# Nanobody substitutions at the interface with RraB

The starting design is a 125-residue nanobody (VHH) modelled against the ribonuclease E inhibitor RraB from Rhodobacterales, or possibly one domain of it. The complexes are predicted structures, and every effect on binding is estimated from their interfaces rather than measured.

Target sequence: MSWDYEFQKNVTAVTLKELRDSGDLATGAQVTLDLEFLPTDTADADACAKALRTFGYEVEIHEDGMIAASIGNVPLTLEGVWQQEERATKIALDRGYEPDGWGFWEP

Starting nanobody: EVQLVESGGGLVQPGGSLRLSCAASGVTLPIRRMGWFRQAPGKGREFVATHFDTLYSDRTNYADSVKGRFTISRDNAGNSVYLQMNSLRAEDTAVYYCLFRTGPAYIPDREYEYWGQGTQVTVSS

Backbone model:
């Protein structure tokens, strides 16, 4: 069964709308985006981290098996976030990891 | 106020079994991750097992040293986590700590991490 990218994108769109409506977004800000991925039975942590790093992510492998991938200068828009989320998700799925959302830090 | 209460530790012979429990109270945000870590005397903290409650699916992960012997599970309400420990060995002797992590992963700065006080497991003949 293939991964439901449309559902994932919709969750991101709703999340961004909620952040805008709450006043938590700075207008025009670029952020550091933190993407989180959780291991499946086929997870290969070293391969996943290496592949993500090759695409420019800073990667931390956590003790509980979660992989965090970070990338700076991301516009906090659907287009900006989804570009990173989709790319990183494809990389992670190929190495046995599933996405579990994202957070961000403003410079 | 969030409180975590561990129970089920004790003294057991090699090859025996124990079931650890950890119950959370006072939680107002979704519990997304629940796990167990352990610390043997004179050693650093070591990951044991985690249950991840994701937006997409539930996941579990285990340290290689416990795969096939330990099973993590969560109750129907999601406020308690269990660790079934079978085929226990002397090297499993440690204080076992439960860990809960709450908050939606999509909203930064709202993640909270809570640790229990620990329950002793001793495997000795």
């Amino acid at each position: 069964m293939s991964w439901d990218y449309e559902f994932q994108k919709n969750v991101t769109a709703v999340t961004l709308k909620e952040l805008r409506d709450s006043g938590d977004l700075a207008t025009g800000a670029q952020v550091t985006l933190d993407l989180e991925f959780l291991p499946t039975d086929t997870a290969d942590a070293d391969a996943c981290a290496k592949a993500l790093r090759t695409f420019g992510y800073e990667v931390e492998i956590h003790e509980d098996g979660m992989i965090a991938a970070s990338i700076g200068n991301v516009p906090l828009t659907l287009e900006g976030v989804w570009q990173q989320e989709e790319r990183a998700t494809k990389i992670a799925l190929d190495r046995g990891y599933e996405p579990d959302g994202w957070g961000f830090w403003e410079p | 106020e969030v409180q975590l209460v561990e129970s089920g530790g004790g003294l057991v012979q090699p090859g025996g079994s124990l079931r650890l429990s950890c119950a959370a109270s006072g939680v107002t945000l979704p519990i997304r991750r629940m796990g167990w870590f352990r610390q043997a005397p004179g050693k650093g903290r070591e990951f044991v097992a985690t249950h991840f409650d994701t937006l997409y699916s539930d996941r579990t992960n285990y340290a290689d040293s416990v795969k096939g012997r330990f099973t993590i599970s969560r109750d129907n309400a999601g406020n308690s986590v269990y660790l079934q420990m079978n085929s226990l060995r002397a090297e499993d002797t440690a204080v076992y700590y439960c860990l809960f992590r709450t908050g939606p992963a999509y909203i930064p700065d709202r993640e909270y991490e809570y640790w229990g006080q620990g329950t002793q497991v001793t495997v000795s003949s």

Numbering runs sequentially along each chain, not by an antibody scheme. In CDR1, the binder's Arg32 and Arg33 form salt bridges with target Asp100, and Arg33 also pairs with target Glu36. CDR2 lies across the target's strand residues Leu38 and Glu98, with binder Tyr56 reaching target Trp3 and the helix at Phe7 and Gln8. Framework Phe37 and Phe47 rest against the target loop containing Glu63 and Asp64. CDR3 touches the target's helical Val11 and Thr15, its strand from Gly103 to Trp105, and its Asp24.

Each variant is built on and compared with the working design, meaning the best one so far.

## 1. L55Y and E111K

This pair is predicted to be harmful. In the starting binder, CDR2 Leu55 only grazes target Phe7, Val11 and Asp100, while CDR3 Glu111 sits near the like-charged target Glu36. Lysine might seem a natural way to relieve that repulsion, but the variant cannot be placed reliably on the target, so neither substitution can be singled out.

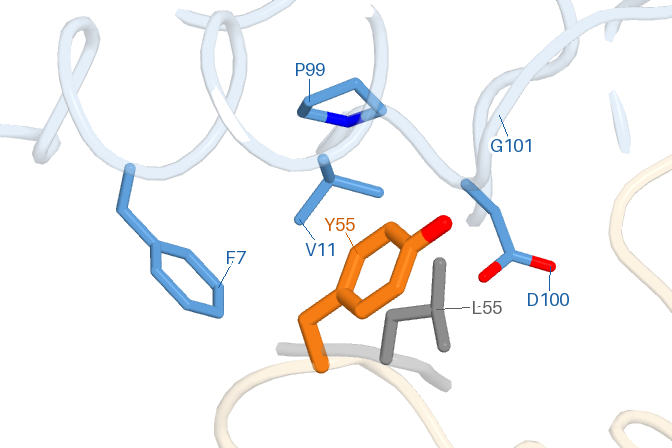
L55Y near target Phe7, Val11 and Asp100, with the old side chain in gray, the new one in orange and target residues in blue. In every panel, a dashed line is a polar contact in that particular model; a bond that most other predictions lack is treated as absent in the text.

## 2. F52E and E111W

Here the predicted effect is strongly negative. The binder's CDR2 Phe52 normally lies against target Leu38 and Asp64. Glutamate would replace that ring with a negative charge beside another acid, a plausible liability. However, no dependable binding mode emerges, and the bulky tryptophan at binder position 111 could also contribute.

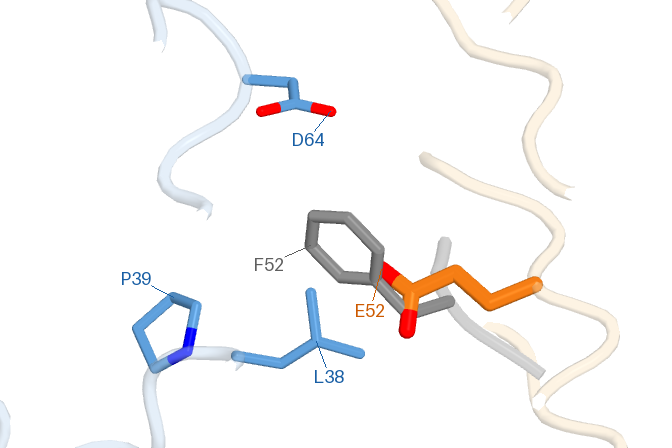
F52E beside target Leu38, Pro39 and Asp64.

## 3. D109R

Reversing this CDR3 charge is predicted to be harmless, with no real gain either. Aspartate and arginine both lean on target Trp105, suggesting that this contact depends little on charge. Binder Tyr56 adds a contact with target Asp100, but the starting sequence remains the working design.

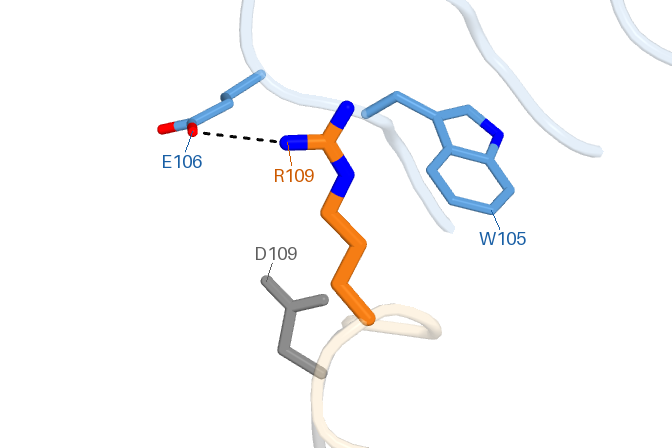
D109R next to target Trp105 and Glu106.

## 4. R59L and A105R

Together, these are predicted to be very helpful. In CDR2, Arg59 gives up a salt bridge with target Glu98 and contact with Thr40, while its leucine replacement nestles against target Leu38 and Glu98. In CDR3, Ala105 had scarcely reached target Trp102 and Gly103. Arginine there forms a salt bridge with target Asp100 and a hydrogen bond to its backbone.

Nonpolar packing and a well-placed positive charge could both help, though their shares are not separated here. Both substitutions enter the working design.

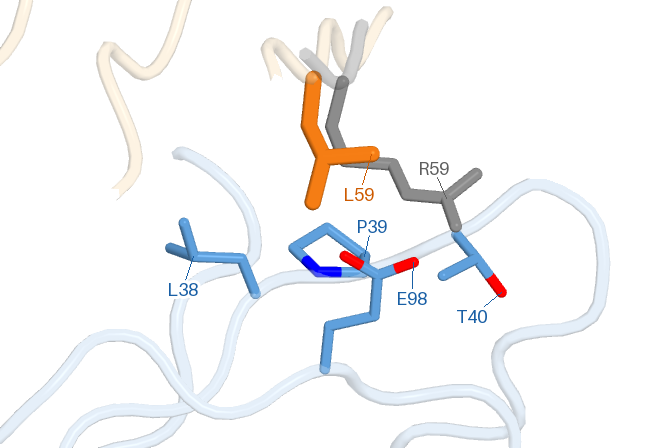
R59L among target Leu38, Pro39, Thr40 and Glu98.

## 5. R33G and S57L

The predicted effect is sharply negative. Glycine removes the CDR1 side chain that pairs with target Glu36 and Asp100, and leucine removes the CDR2 hydroxyl available to hydrogen-bond with target Glu98. Losing polar partners for this acidic surface is a likely cause, but the modelled complex is too uncertain to reveal new contacts.

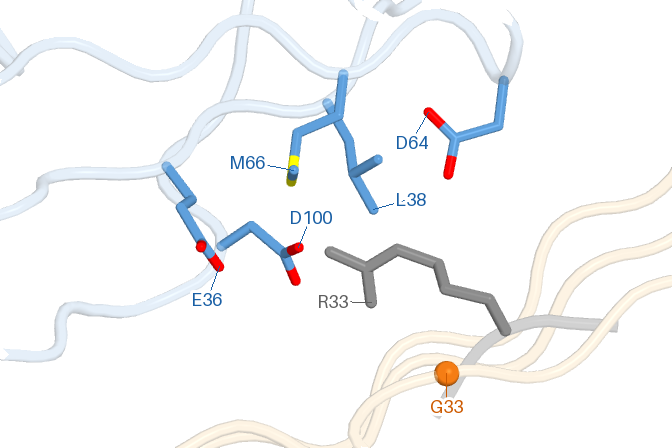
R33G with target Glu36, Asp64, Met66 and Asp100.

## 6. Y106N and I107L

Changing these CDR3 neighbors is predicted to be helpful. Like the tyrosine, binder Asn106 hydrogen-bonds to target Thr15, but it packs against Val11, and its backbone hydrogen bond moves from target Phe104 to Trp102. Binder Leu107 meets the helical Thr15 and Leu19, whereas isoleucine touched target Asp24 and Phe104.

Binder Leu55 also gains contact with target Val11, although binder Arg105 loses its salt bridge. The loop may simply fit better between helix and strand. Both substitutions are carried forward.

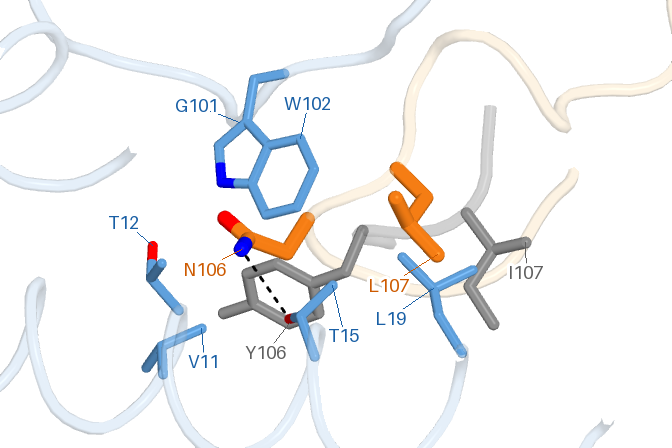
Y106N and I107L near target Val11, Thr15, Leu19 and Trp102, with the old binder overlaid on the new pose.

## 7. Y56V

This CDR2 substitution is predicted to be very harmful. Tyrosine spans target Trp3 and Phe7, whereas valine reaches only Trp3. The binder also loses the Ser57 hydrogen bond to target Glu98 and the Arg33 salt bridge to target Asp64. Recovering the binder's Arg105 salt bridge does not compensate, which suggests that the tyrosine ring helps seat the surrounding interface.

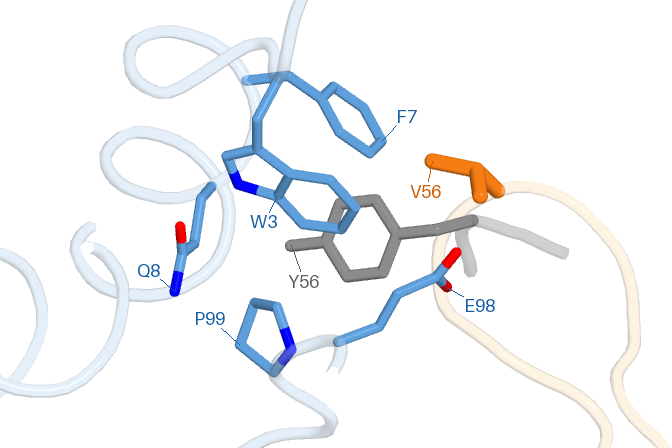
Y56V facing target Trp3, Phe7 and Gln8.

## 8. P108A and D109E

For this CDR3 pair, the predicted effect is negative. Binder Pro108 fits against target Glu36, Gly101 and Trp102, while alanine offers only a backbone hydrogen bond to Trp102. Binder Asp109 touches target Gly103 and hydrogen-bonds to the Phe104 backbone, but glutamate hardly engages either. Both positions lose packing along the strand, so either could be responsible.

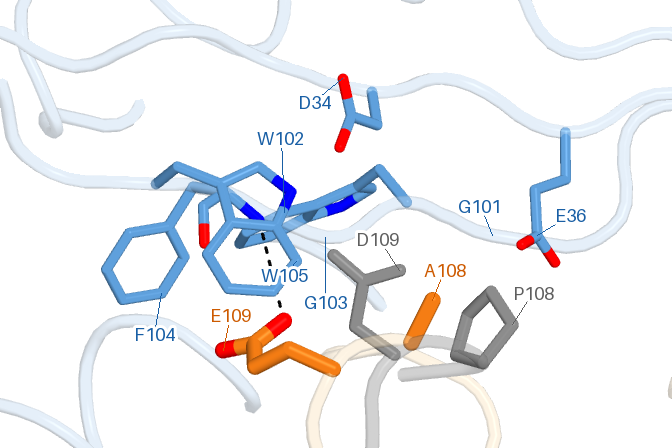
P108A and D109E along target Glu36 and Gly101 through Trp105.

## 9. T102V and P108S

These CDR3 substitutions are predicted to be harmful too. Binder position 102 has no consistent target contact with either side chain. Ser108 trades proline's packing for hydrogen bonds to target Asp34 and the Phe104 backbone. The binder shifts, and its Arg33 loses a salt bridge to target Asp100. Proline's shape or rigidity may matter, though an indirect effect of valine cannot be excluded.

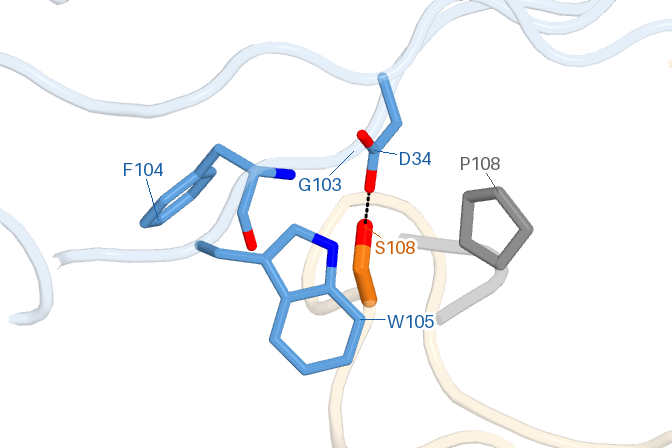
P108S near target Asp34, Gly103, Phe104 and Trp105, with the old binder overlaid on the new pose.

## 10. T50Y and T54K

Enlarging both CDR2 residues has a strongly negative predicted effect. Locally, the contacts look attractive: binder Tyr50 lies against target Asp64, which threonine only brushed. Binder Lys54 keeps threonine's contact with target Asp100 and adds Leu38 packing, a Glu98 salt bridge and a hydrogen bond to the Pro99 backbone.

Elsewhere, binder Arg32 loses its hydrogen bond to the target Asp100 backbone, and binder Phe52 and Leu59 lose packing. The added bulk may crowd the interface.

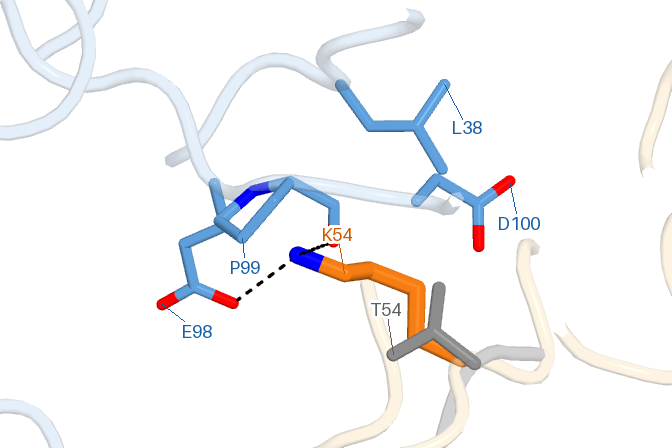
T54K against target Leu38, Glu98, Pro99 and Asp100.

## 11. L55V and Y56W

A large negative effect is predicted for this CDR2 pair. Binder Val55 touches target Phe7 instead of Val11. Binder Trp56 retains target Trp3 and Phe7, adding Gln8 and a hydrogen bond to the Pro99 backbone. In CDR3, Pro108 and Asp109 lose packing while Arg105 and Asn106 gain contacts. This mixed picture does not readily explain the size of the setback.

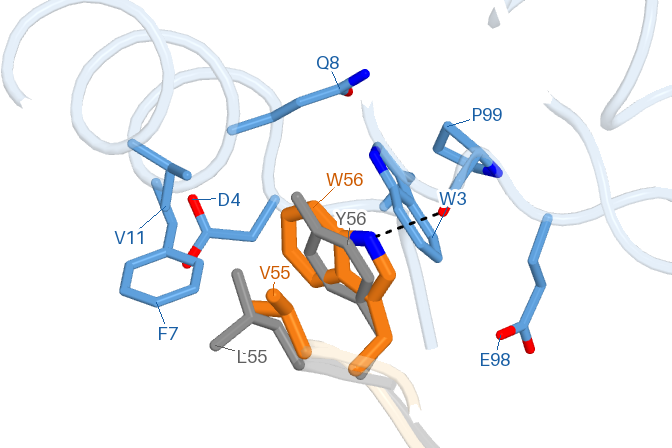
L55V and Y56W near target Trp3, Phe7, Gln8, Val11 and Pro99.

## 12. L55D

Aspartate at this CDR2 position is predicted to be harmful. Leucine rests on target Val11, but aspartate makes only glancing contact with it and Phe7. The binder shifts, its Arg105 pairs with target Glu36, and its Phe52, Leu59 and Pro108 each lose a contact. A short, charged side chain probably suits this nonpolar helix face poorly.

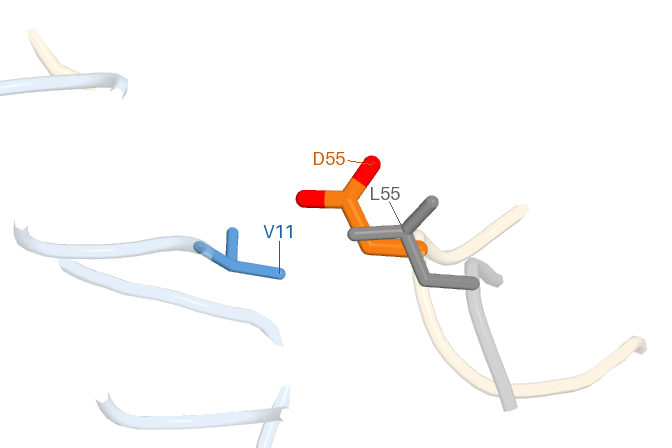
L55D beside target Val11.

## 13. L107V

Shortening this CDR3 side chain has a negative predicted effect. Leucine packs against target Thr15 and Leu19, while valine only skims Thr15 and Trp102. Both are hydrophobic, so the difference probably lies in reach and shape.

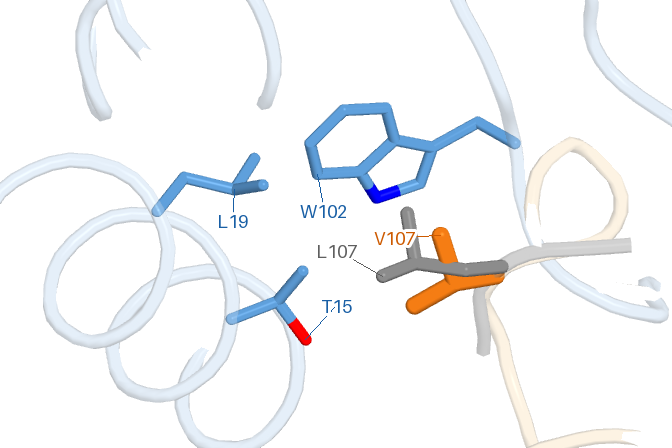
L107V near target Thr15, Leu19 and Trp102.

## 14. T54P

Proline in this part of CDR2 is predicted to be harmful. It preserves threonine's contact with target Asp100 and adds one with Leu38, but binder Glu111 now approaches the like-charged Asp100. That repulsion, or proline's restriction of the backbone, may outweigh the extra packing.

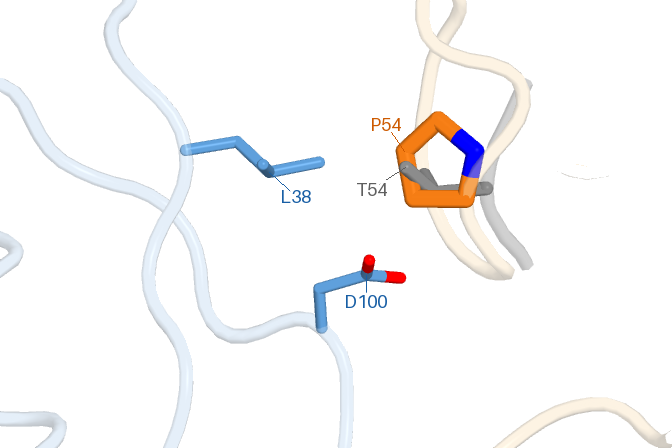
T54P next to target Leu38 and Asp100.

## 15. T54G

With glycine here, the predicted effect is positive. It makes almost no contact with target Leu38 or Asp100, surrendering threonine's packing, and the binder shifts. Binder Leu55 leaves target Val11 and hydrogen-bonds through its backbone to Asp100. Binder Arg32 loses its hydrogen bond to the Asp100 backbone but gains a salt bridge to target Glu36, and binder Arg33 meets target Met66.

Given the lysine and proline variants, room or backbone freedom appears more useful here than direct contact. T54G joins the working design.

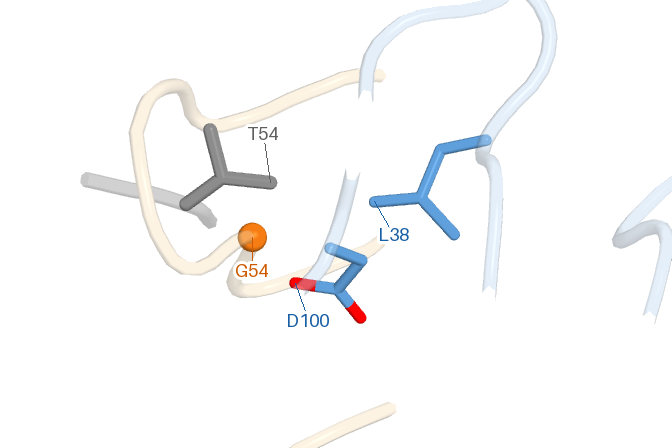
T54G beside target Leu38 and Asp100.

## 16. R105S

Removing this CDR3 arginine is predicted to be harmful. In the working design it again forms a salt bridge with target Asp100, besides packing against it and hydrogen-bonding to its backbone. Serine maintains no target contact. Binder Asn106 also loses hydrogen bonds to the backbones of target Trp102 and Phe104, so the arginine probably helps position its neighbor. It stays in the design.

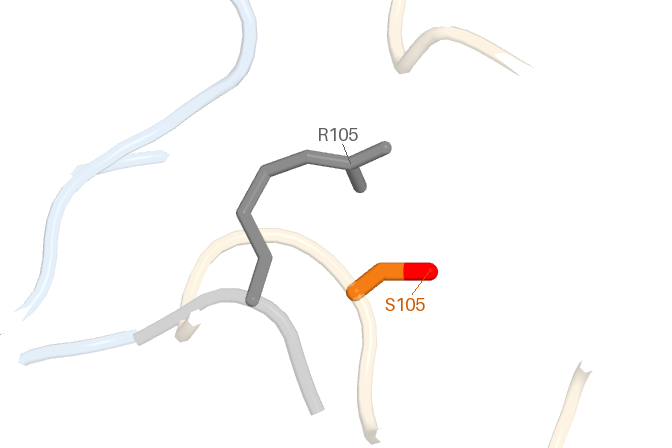
R105S, with the old binder overlaid on the new pose and no target residue close enough to be drawn.

## The best design and what the target favors

The best design is variant 15, carrying T54G, R59L, A105R, Y106N and I107L. Its interface is modelled with confidence, and its predicted binding is far better than that of the starting design.

Final nanobody: EVQLVESGGGLVQPGGSLRLSCAASGVTLPIRRMGWFRQAPGKGREFVATHFDGLYSDLTNYADSVKGRFTISRDNAGNSVYLQMNSLRAEDTAVYYCLFRTGPRNLPDREYEYWGQGTQVTVSS

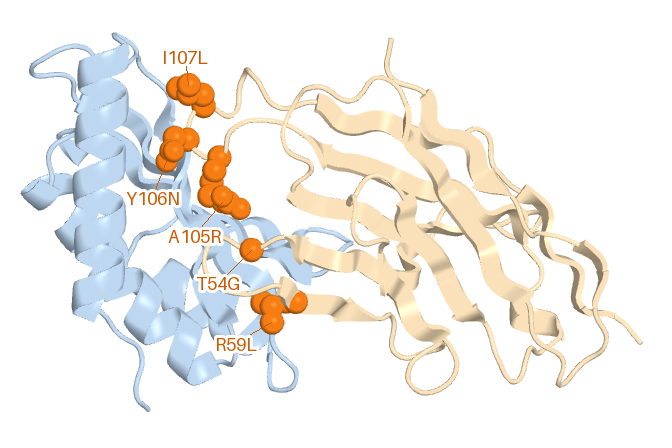
The whole final complex, with the target pale blue, the binder pale orange and side chains that differ from the start shown as orange spheres.

The predictions favor long, positively charged side chains facing the target's Glu36, Asp64 and Asp100, supplied by binder Arg32, Arg33 and Arg105. Only Arg105 is tested alone. Placement seems to matter more than overall charge, since arginine at binder position 109 brings no benefit.

Around those salt bridges, the models favor well-fitted packing: binder Phe52 and Leu59 against target Leu38, and Tyr56 against target Trp3 and Phe7. Binder Ser57 supplies a hydrogen bond to target Glu98. Glycine is preferred at binder position 54, apparently letting the loop settle, and leucine is preferred over aspartate at 55. In CDR3, the favored combination is Asn106, which hydrogen-bonds to the target strand at Trp102 and Phe104, followed by Leu107 and Pro108 packing along that strand. Some of these preferences rest on paired substitutions.

The predictions argue against shrinking binder Tyr56, Arg105 or Leu107, putting an acid at 55, placing proline at 54, or enlarging 50 and 54 together. They also caution against adding a local contact at the expense of the surrounding fit.